The target is a DUF559 domain-containing protein from a Hyphomonadaceae bacterium: MRNAKTQKFARSLRNSPTKAETILWKILRNLNIEKVKFRRQHPIPPYITDFAALEIKLIIEVDGATHSTEAELMYDQARTNFLVEKGFEIIRVWNDDIYKNLSGVLEYLASRISELKQTNKQTH

The starting nanobody, numbered sequentially along its chain, was: QVQLQESGGGLVQAGGSLRLSCAASGSISSDGIMTWYRQAPGKQREWVATMITERYKTYASSVEGRFTLSRDNAKNTVYLQMNSLKPEDTAVYYCNLVDDGDDYWGQGTQVTVSS

Computed backbone of the complex, before any changes:
Amino acid sequence: MRNAKTQKFARSLRNSPTKAETILWKILRNLNIEKVKFRRQHPIPPYITDFAALEIKLIIEVDGATHSTEAELMYDQARTNFLVEKGFEIIRVWNDDIYKNLSGVLEYLASRISELKQTNKQTH
Amino acid sequence: QVQLQESGGGLVQAGGSLRLSCAASGSISSDGIMTWYRQAPGKQREWVATMITERYKTYASSVEGRFTLSRDNAKNTVYLQMNSLKPEDTAVYYCNLVDDGDDYWGQGTQVTVSS
Repeated sequence: MRNAKTQKFARSLRNSPTKAETILWKILRNLNIEKVKFRRQHPIPPYITDFAALEIKLIIEVDGATHSTEAELMYDQARTNFLVEKGFEIIRVWNDDIYKNLSGVLEYLASRISELKQTNKQTH
Repeated sequence: QVQLQESGGGLVQAGGSLRLSCAASGSISSDGIMTWYRQAPGKQREWVATMITERYKTYASSVEGRFTLSRDNAKNTVYLQMNSLKPEDTAVYYCNLVDDGDDYWGQGTQVTVSS
């Protein structure tokens, strides 16, 4: 059965985090890689992002494994296009990876944060 | 269910050292994330250090260079070696494990650093 709204769309309307988002936030707020700060549920109007590091223009989105309607896919595409046009990179992380491979998720994020920090230094 | 037990706390003079242990009942998977927090009286709980993997360890600025994380997989134990201790390091130290979607806490161990 398909939900008329994606998990991301539903979260933006509900203004509350999932269990996986809560787990990831506890660690992201204290990760202290390259002194990059994350903000939770950060608005980039008209959208609300799961986690944003504005200094390096990185967005992290936590996704569930669900089937999406055509409307939900169009909403996600429009949202992605808007954020990319604003200069953000988006990394999507699955709920199951947070539950079952959290160290792998965090190693990947740490590596990407370091790379984006270095790229940011070079372009300035 | 995983149970965590901190040990190694005590009273030490400034400049001294202590080694805290966090032992987990059952298997600590390679995917489990171990974090140390501390809480001084009347203050909010403060992040101290996180072992993401043996290769990736992060520390709060206030302890970097003085505190070191290590792991003994045979004993399911993560250690916090605390060197050059200062009175402001006085707190109850808690370990936290996030494993398989669940969040576990120990009971805490007291560290007191006298001047």

All structures and binding effects described here were computed, and none was measured.

## Round 1: I52R/T53L

In CDR2 of the starting design, the first reference, Ile52 lay against target Leu31 and Leu106, while Thr53 hydrogen-bonded to target Glu107. The modelled interface deteriorated sharply, leaving no reliable pose. A charge among leucines and the loss of a hydroxyl were both plausible causes.

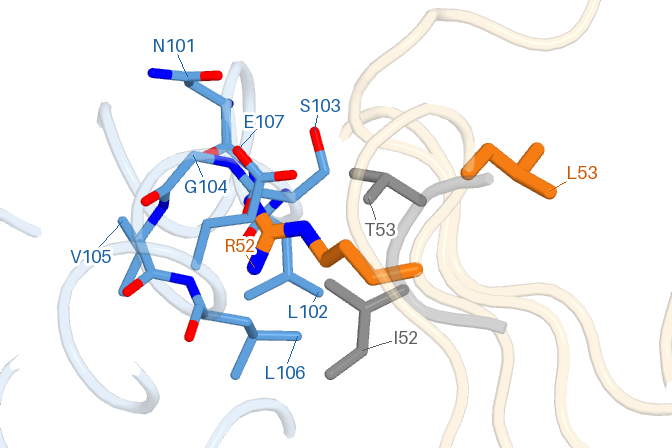
I52R/T53L overlaid on the reference pose near target Leu106 and Glu107, with old side chains gray, new ones orange and target residues blue. The close-ups each come from a single predicted structure, whose polar contacts are dashed; the text goes by what most predictions agree on, which may be fewer bonds.

## Round 2: D31Y/I52L

Asp31 in CDR1 touched target Asn101 and hydrogen-bonded to target Ser103; Ile52 met the two target leucines. The pair was predicted to destabilize the complex severely. No dependable pose emerged, perhaps because of tyrosine's bulk or leucine's different branching.

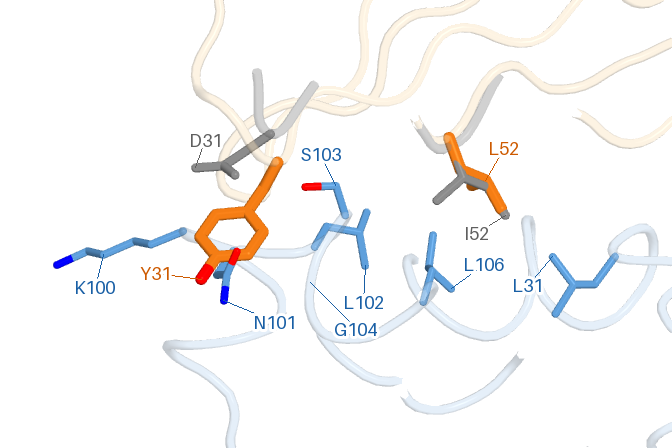
D31Y/I52L overlaid on the reference pose, with target Leu31, Asn101, Ser103 and Leu106.

## Round 3: D100I/G101V

In CDR3, Asp100 and Gly101 both made backbone hydrogen bonds to the backbone of target Tyr99, and Gly101 also bonded to target Lys19. Replacing them was computed to be unfavorable, and the binder's placement became uncertain. Two β-branched residues may have resisted the loop shape those bonds required.

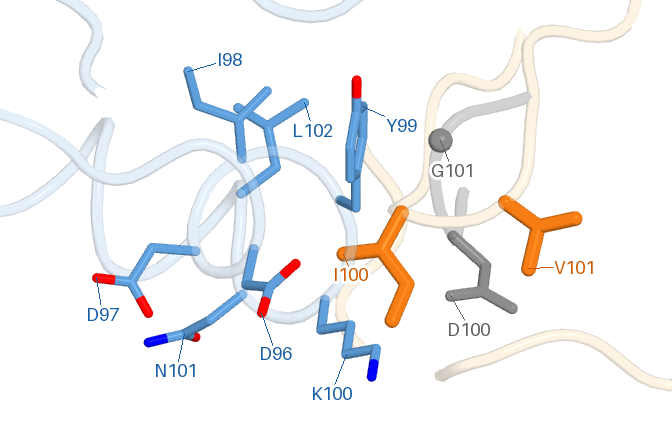
D100I/G101V overlaid on the reference pose beside target Tyr99 and Lys100.

## Round 4: Y56L/G101F

Tyr56 in CDR2 rested on target Glu107 and Ala110, while Gly101 bonded to target Lys19 and Tyr99. The modelled interface deteriorated greatly, with no trustworthy pose. Both variants lacking Gly101 had now fared poorly, suggesting a need for glycine's flexibility, though neither tested it alone.

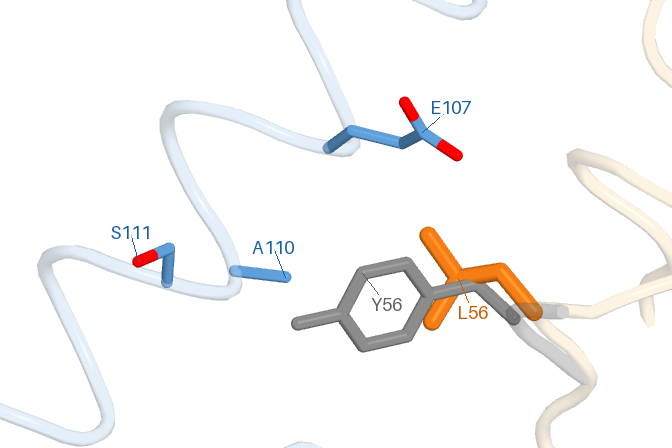
Y56L overlaid on the reference pose near target Glu107, Ala110 and Ser111.

## Round 5: T53R/D100W

Thr53 hydrogen-bonded to target Glu107, and Asp100 held target Tyr99 through the backbone. These mutations were computed to be highly unfavorable, and the complex could not be modelled with confidence. Arginine might have paired with the glutamate, but either enlarged side chain could have crowded the interface.

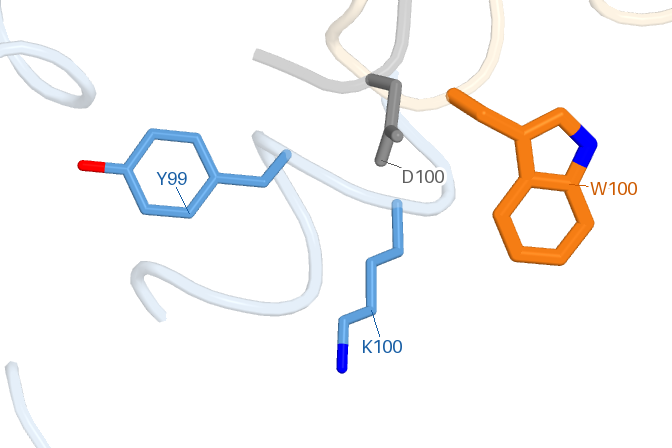
D100W with target Tyr99 and Lys100.

## Round 6: V98I/D100R

Val98 in CDR3 touched target Leu102, near the backbone bond between Asp100 and target Tyr99. The modelled interface improved, and this variant became the reference.

Ile98 kept target Leu102 and also reached target Ile23. Arg100 only grazed target Tyr99, to which both it and Gly101 lost their backbone bonds. Isoleucine's extra carbon may have filled the hydrophobic patch better, but the two mutations could not be credited separately.

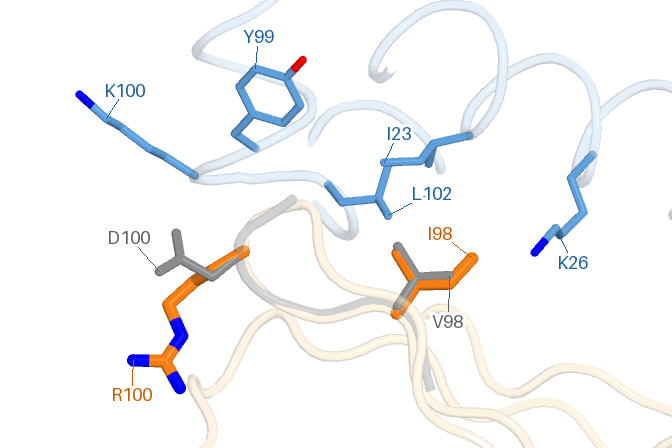
V98I/D100R with target Ile23, Lys26, Tyr99 and Leu102.

## Round 7: Y56F/I98Y

Tyr56 now contacted target Ala110, and Ile98 lay against target Ile23 and Leu102. A large destabilization of the complex was predicted, with no credible pose. Since Y56F removed only a hydroxyl, the bulky ring introduced at 98 seemed the likelier cause.

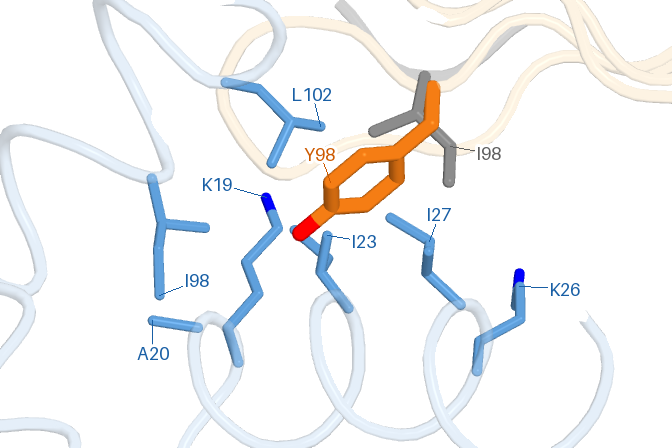
I98Y overlaid on the reference pose among target Ile23, Lys26, Ile27 and Leu102.

## Round 8: D31S

Asp31 sat against target Asn101 and hydrogen-bonded to target Ser103. This single mutation was predicted to stabilize the complex and was carried forward.

Ser31 kept the contact with target Asn101, added a hydrogen bond to it, and bonded backbone to backbone with target Ser103. A small, neutral residue probably let CDR1 settle closer, and its hydroxyl could donate a hydrogen bond, which a carboxylate cannot.

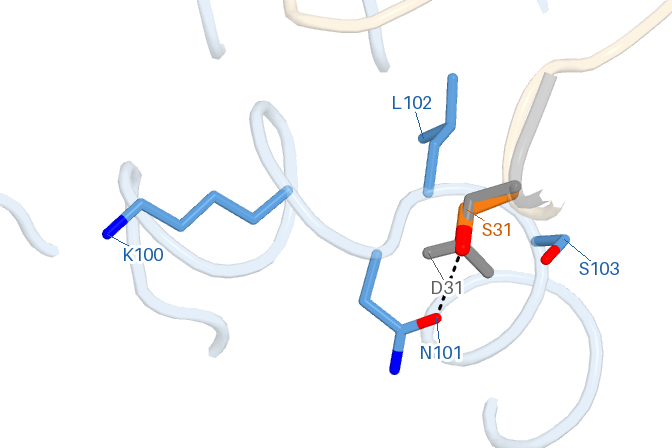
D31S with target Asn101, Leu102 and Ser103.

## Round 9: I33V/I52V

Ile33 in CDR1 contacted target Ile27, Leu102, Ser103 and Leu106; Ile52 contacted target Leu31, Ser103 and Leu106. Shortening both left the modelled interface about as good as before, and the reference stayed.

Val33 kept all its partners, Val52 lost target Leu31, and Ser31 gained a backbone hydrogen bond to target Ser103. Valine's similar branching apparently preserved the essential packing.

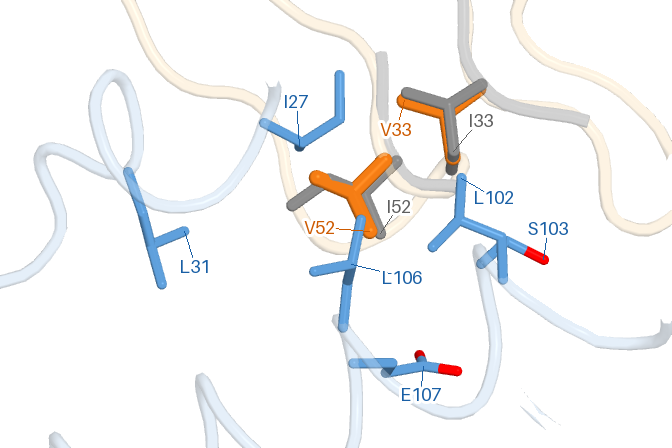
I33V/I52V with target Ile27, Leu31, Leu102, Ser103 and Leu106.

## Round 10: D102E

Asp102 in CDR3 formed a salt bridge with target Lys19. The longer acid was computed to be essentially neutral and was not adopted. Glu102 made the same bridge, so the flexible lysine seemed to accommodate either length.

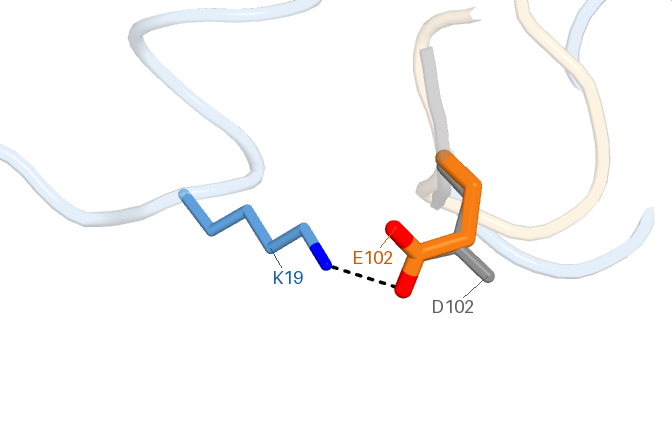
D102E with target Lys19.

## Round 11: I33V/I52F

Ile33 and Ile52 shared target Ser103 and Leu106, with Ile33 extending to target Ile27 and Leu102, and Ile52 to target Leu31. The combination was predicted to be strongly destabilizing and gave no reliable pose. Val33 had been tolerated in round 9, which implicated Phe52, probably too large for the space against the target helix.

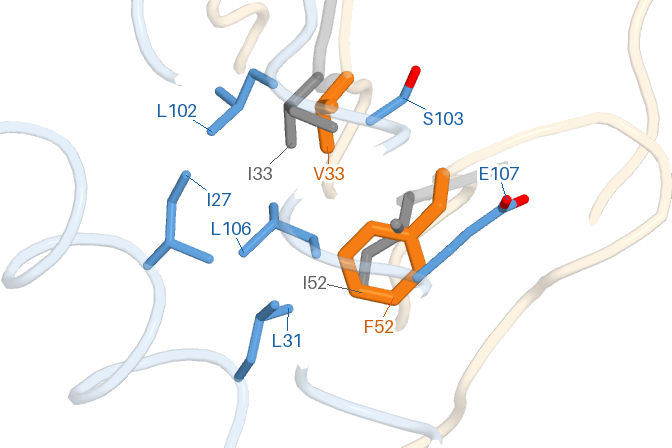
I33V/I52F with target Ile27, Leu31, Leu102 and Leu106.

## Round 12: T53F

Thr53 both touched and hydrogen-bonded to target Glu107. With phenylalanine in its place, the modelled interface deteriorated drastically and the pose became uncertain. The ring could not replace the hydroxyl's bond and probably did not fit.

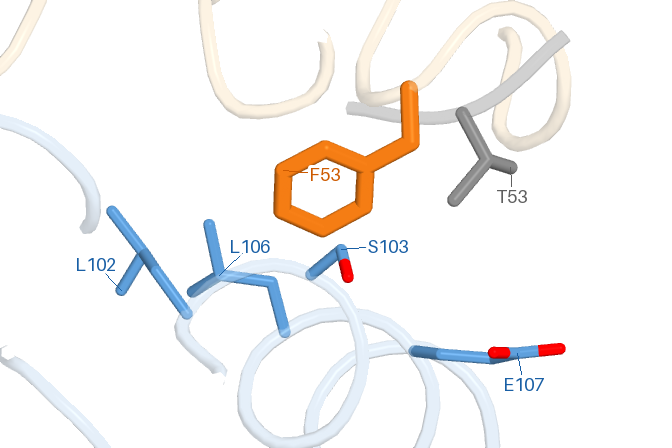
T53F with target Ser103, Leu106 and Glu107.

## Round 13: T53H

The same threonine, bonded to target Glu107, was exchanged for histidine. This was computed to be very unfavorable, without a dependable pose. Histidine can donate a hydrogen bond, so polarity alone seemed insufficient. Leucine, arginine, phenylalanine and histidine all exceed threonine in size, suggesting a cramped site.

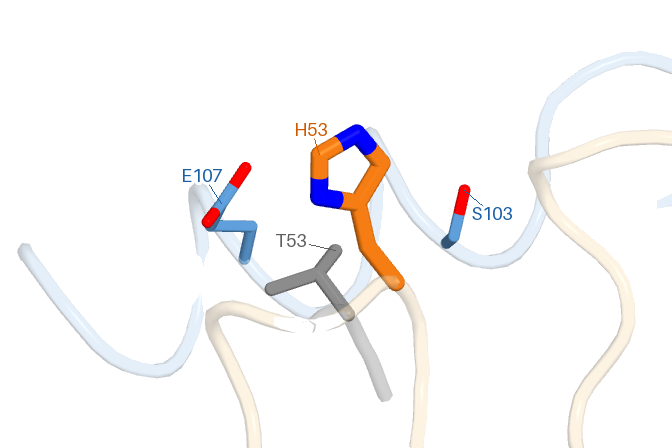
T53H overlaid on the reference pose beside target Ser103 and Glu107.

## Round 14: S31D/I98R

Ser31 bonded to target Asn101 and Ser103, while Ile98 now lay against target Ile27 and Leu102. The mutations were predicted to destabilize the complex markedly, and no convincing pose remained. Restoring aspartate undid round 8, but earlier references had tolerated it, so a charge in the hydrophobic patch at 98 probably added to the damage.

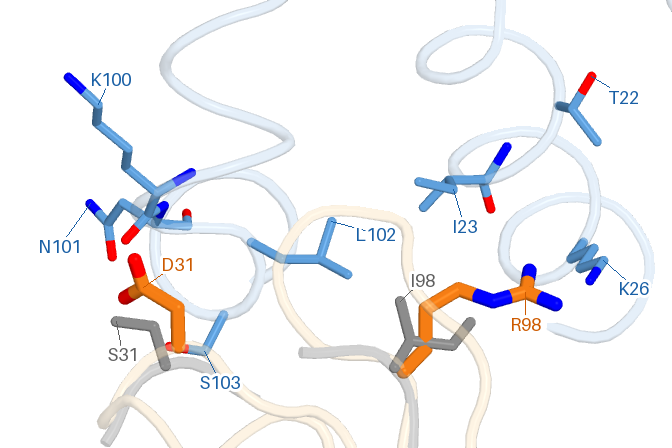
S31D/I98R overlaid on the reference pose, with target Ile23, Lys26, Asn101, Leu102 and Ser103.

## Round 15: I33V/T53S

Ile33 touched target Ile27, Leu102, Ser103 and Leu106, and Thr53 bonded to target Glu107. Removing a carbon from each was computed to be favorable, making this the new reference.

Val33 gave up target Ile27, while Ser53 retained its packing and hydrogen bond with target Glu107. The contacts did not explain the gain. Relief of crowding would fit the other results at 53, but serine was not tested alone.

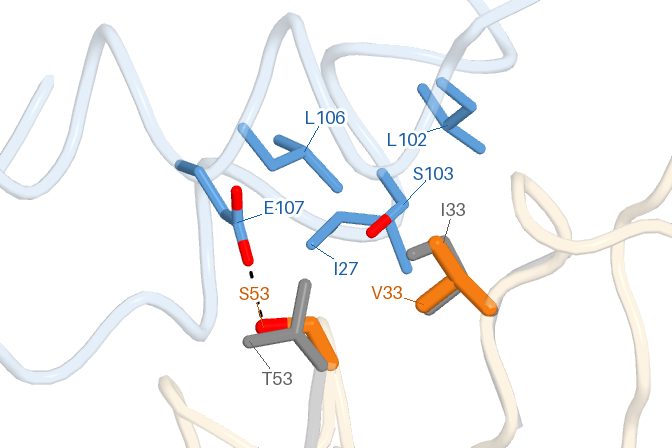
I33V/T53S with target Ile27, Leu102, Leu106 and Glu107.

## Round 16: Y56R/I98Y

Tyr56 rested on target Glu107 and Ala110, and Ile98 on target Ile27 and Leu102. The modelled interface deteriorated substantially.

Yet Arg56 added a salt bridge to target Glu107 and a hydrogen bond to target Ser111, while Tyr98 added contacts with target Ile23 and Lys26. Gly101 regained its bond to target Tyr99, and Ser31 traded its bond to target Asn101 for one to the backbone of target Lys100. These contacts did not account for the decline, though Tyr98, shared with round 7, may have strained the fit.

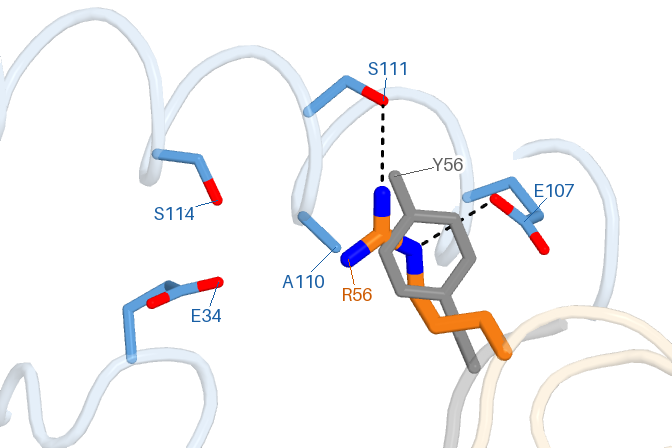
Y56R with target Glu107, Ala110 and Ser111.

## Round 17: Y56L/D103E

Tyr56 contacted target Glu107 and Ala110, and Asp103 in CDR3 formed a salt bridge with target Lys26. The pair was predicted to stabilize the complex and became the reference.

Leu56 kept both partners, and Glu103 packed against target Lys26 while maintaining the bridge. Binder Arg55 gained a salt bridge to target Glu107, although Ile98 lost target Ile27. A smaller residue at 56 may have made room for Arg55, or the longer acid may have suited the lysine. Leucine's acceptance here also pointed to G101F as the problem in round 4.

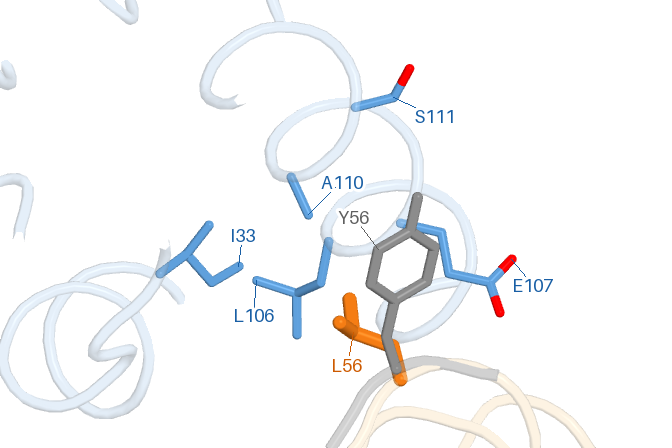
Y56L with target Leu106, Glu107 and Ala110.

## Round 18: I52P

Ile52 lay against target Ser103 and Leu106. Proline was computed to be unfavorable, and the reference was retained. Pro52 touched only target Leu106; its ring probably covered less of the helix and constrained the CDR2 backbone.

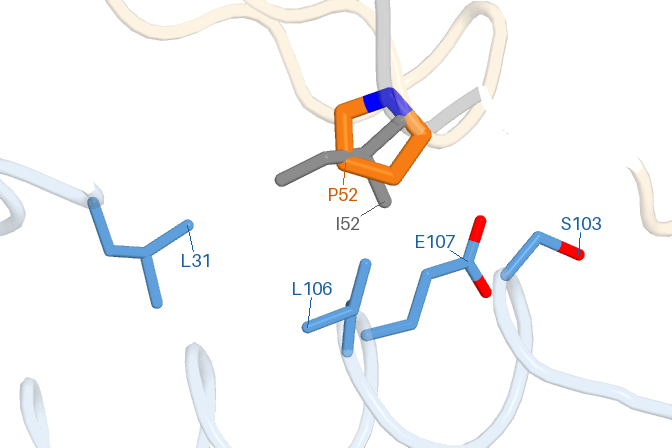
I52P with target Leu31, Ser103, Leu106 and Glu107.

## What the predictions favor

The best design came from round 17 and carried D31S/I33V/T53S/Y56L/V98I/D100R/D103E. Its interface was modelled with confidence and was predicted to be far better than the starting one.

Its sequence was: QVQLQESGGGLVQAGGSLRLSCAASGSISSSGVMTWYRQAPGKQREWVATMISERLKTYASSVEGRFTLSRDNAKNTVYLQMNSLKPEDTAVYYCNLIDRGDEYWGQGTQVTVSS

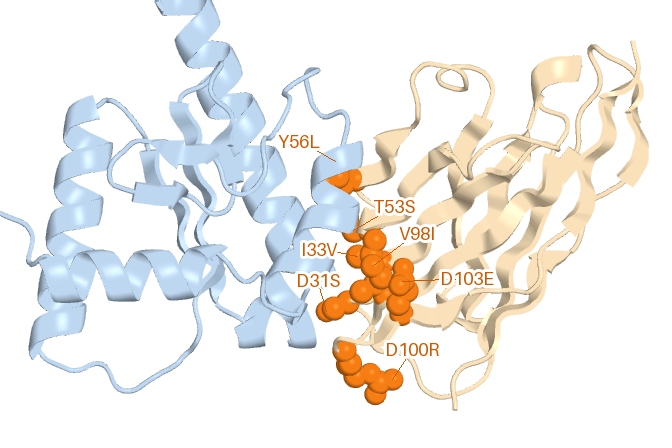
The whole final complex, with the target pale blue, the binder pale orange and side chains that differ from the start as orange spheres.

The predictions favor compact aliphatic side chains against target Leu102, Ser103, Leu106 and Ala110: valine or isoleucine at binder positions 33 and 52, isoleucine at 98 and leucine at 56. They favor small hydroxyl residues at 31, facing target Asn101, and at 53, facing target Glu107, which also pairs with binder Arg55.

Acids at binder positions 102 and 103 suit target Lys19 and Lys26, with Gly101 best left in place. Binder Arg100 bonded to target Tyr99 through its backbone in the final model, so its side-chain preference remains unclear. The unmutated binder residues Trp47, Thr58 and Tyr59 held the target's Asn30–Ile33 stretch.

The models argue against anything larger than threonine at 53, proline or phenylalanine at 52 and, less certainly because these came in pairs, tyrosine or arginine at 98 and bulky residues at 31 or 101. Overall, they favor small adjustments of fit over added bulk.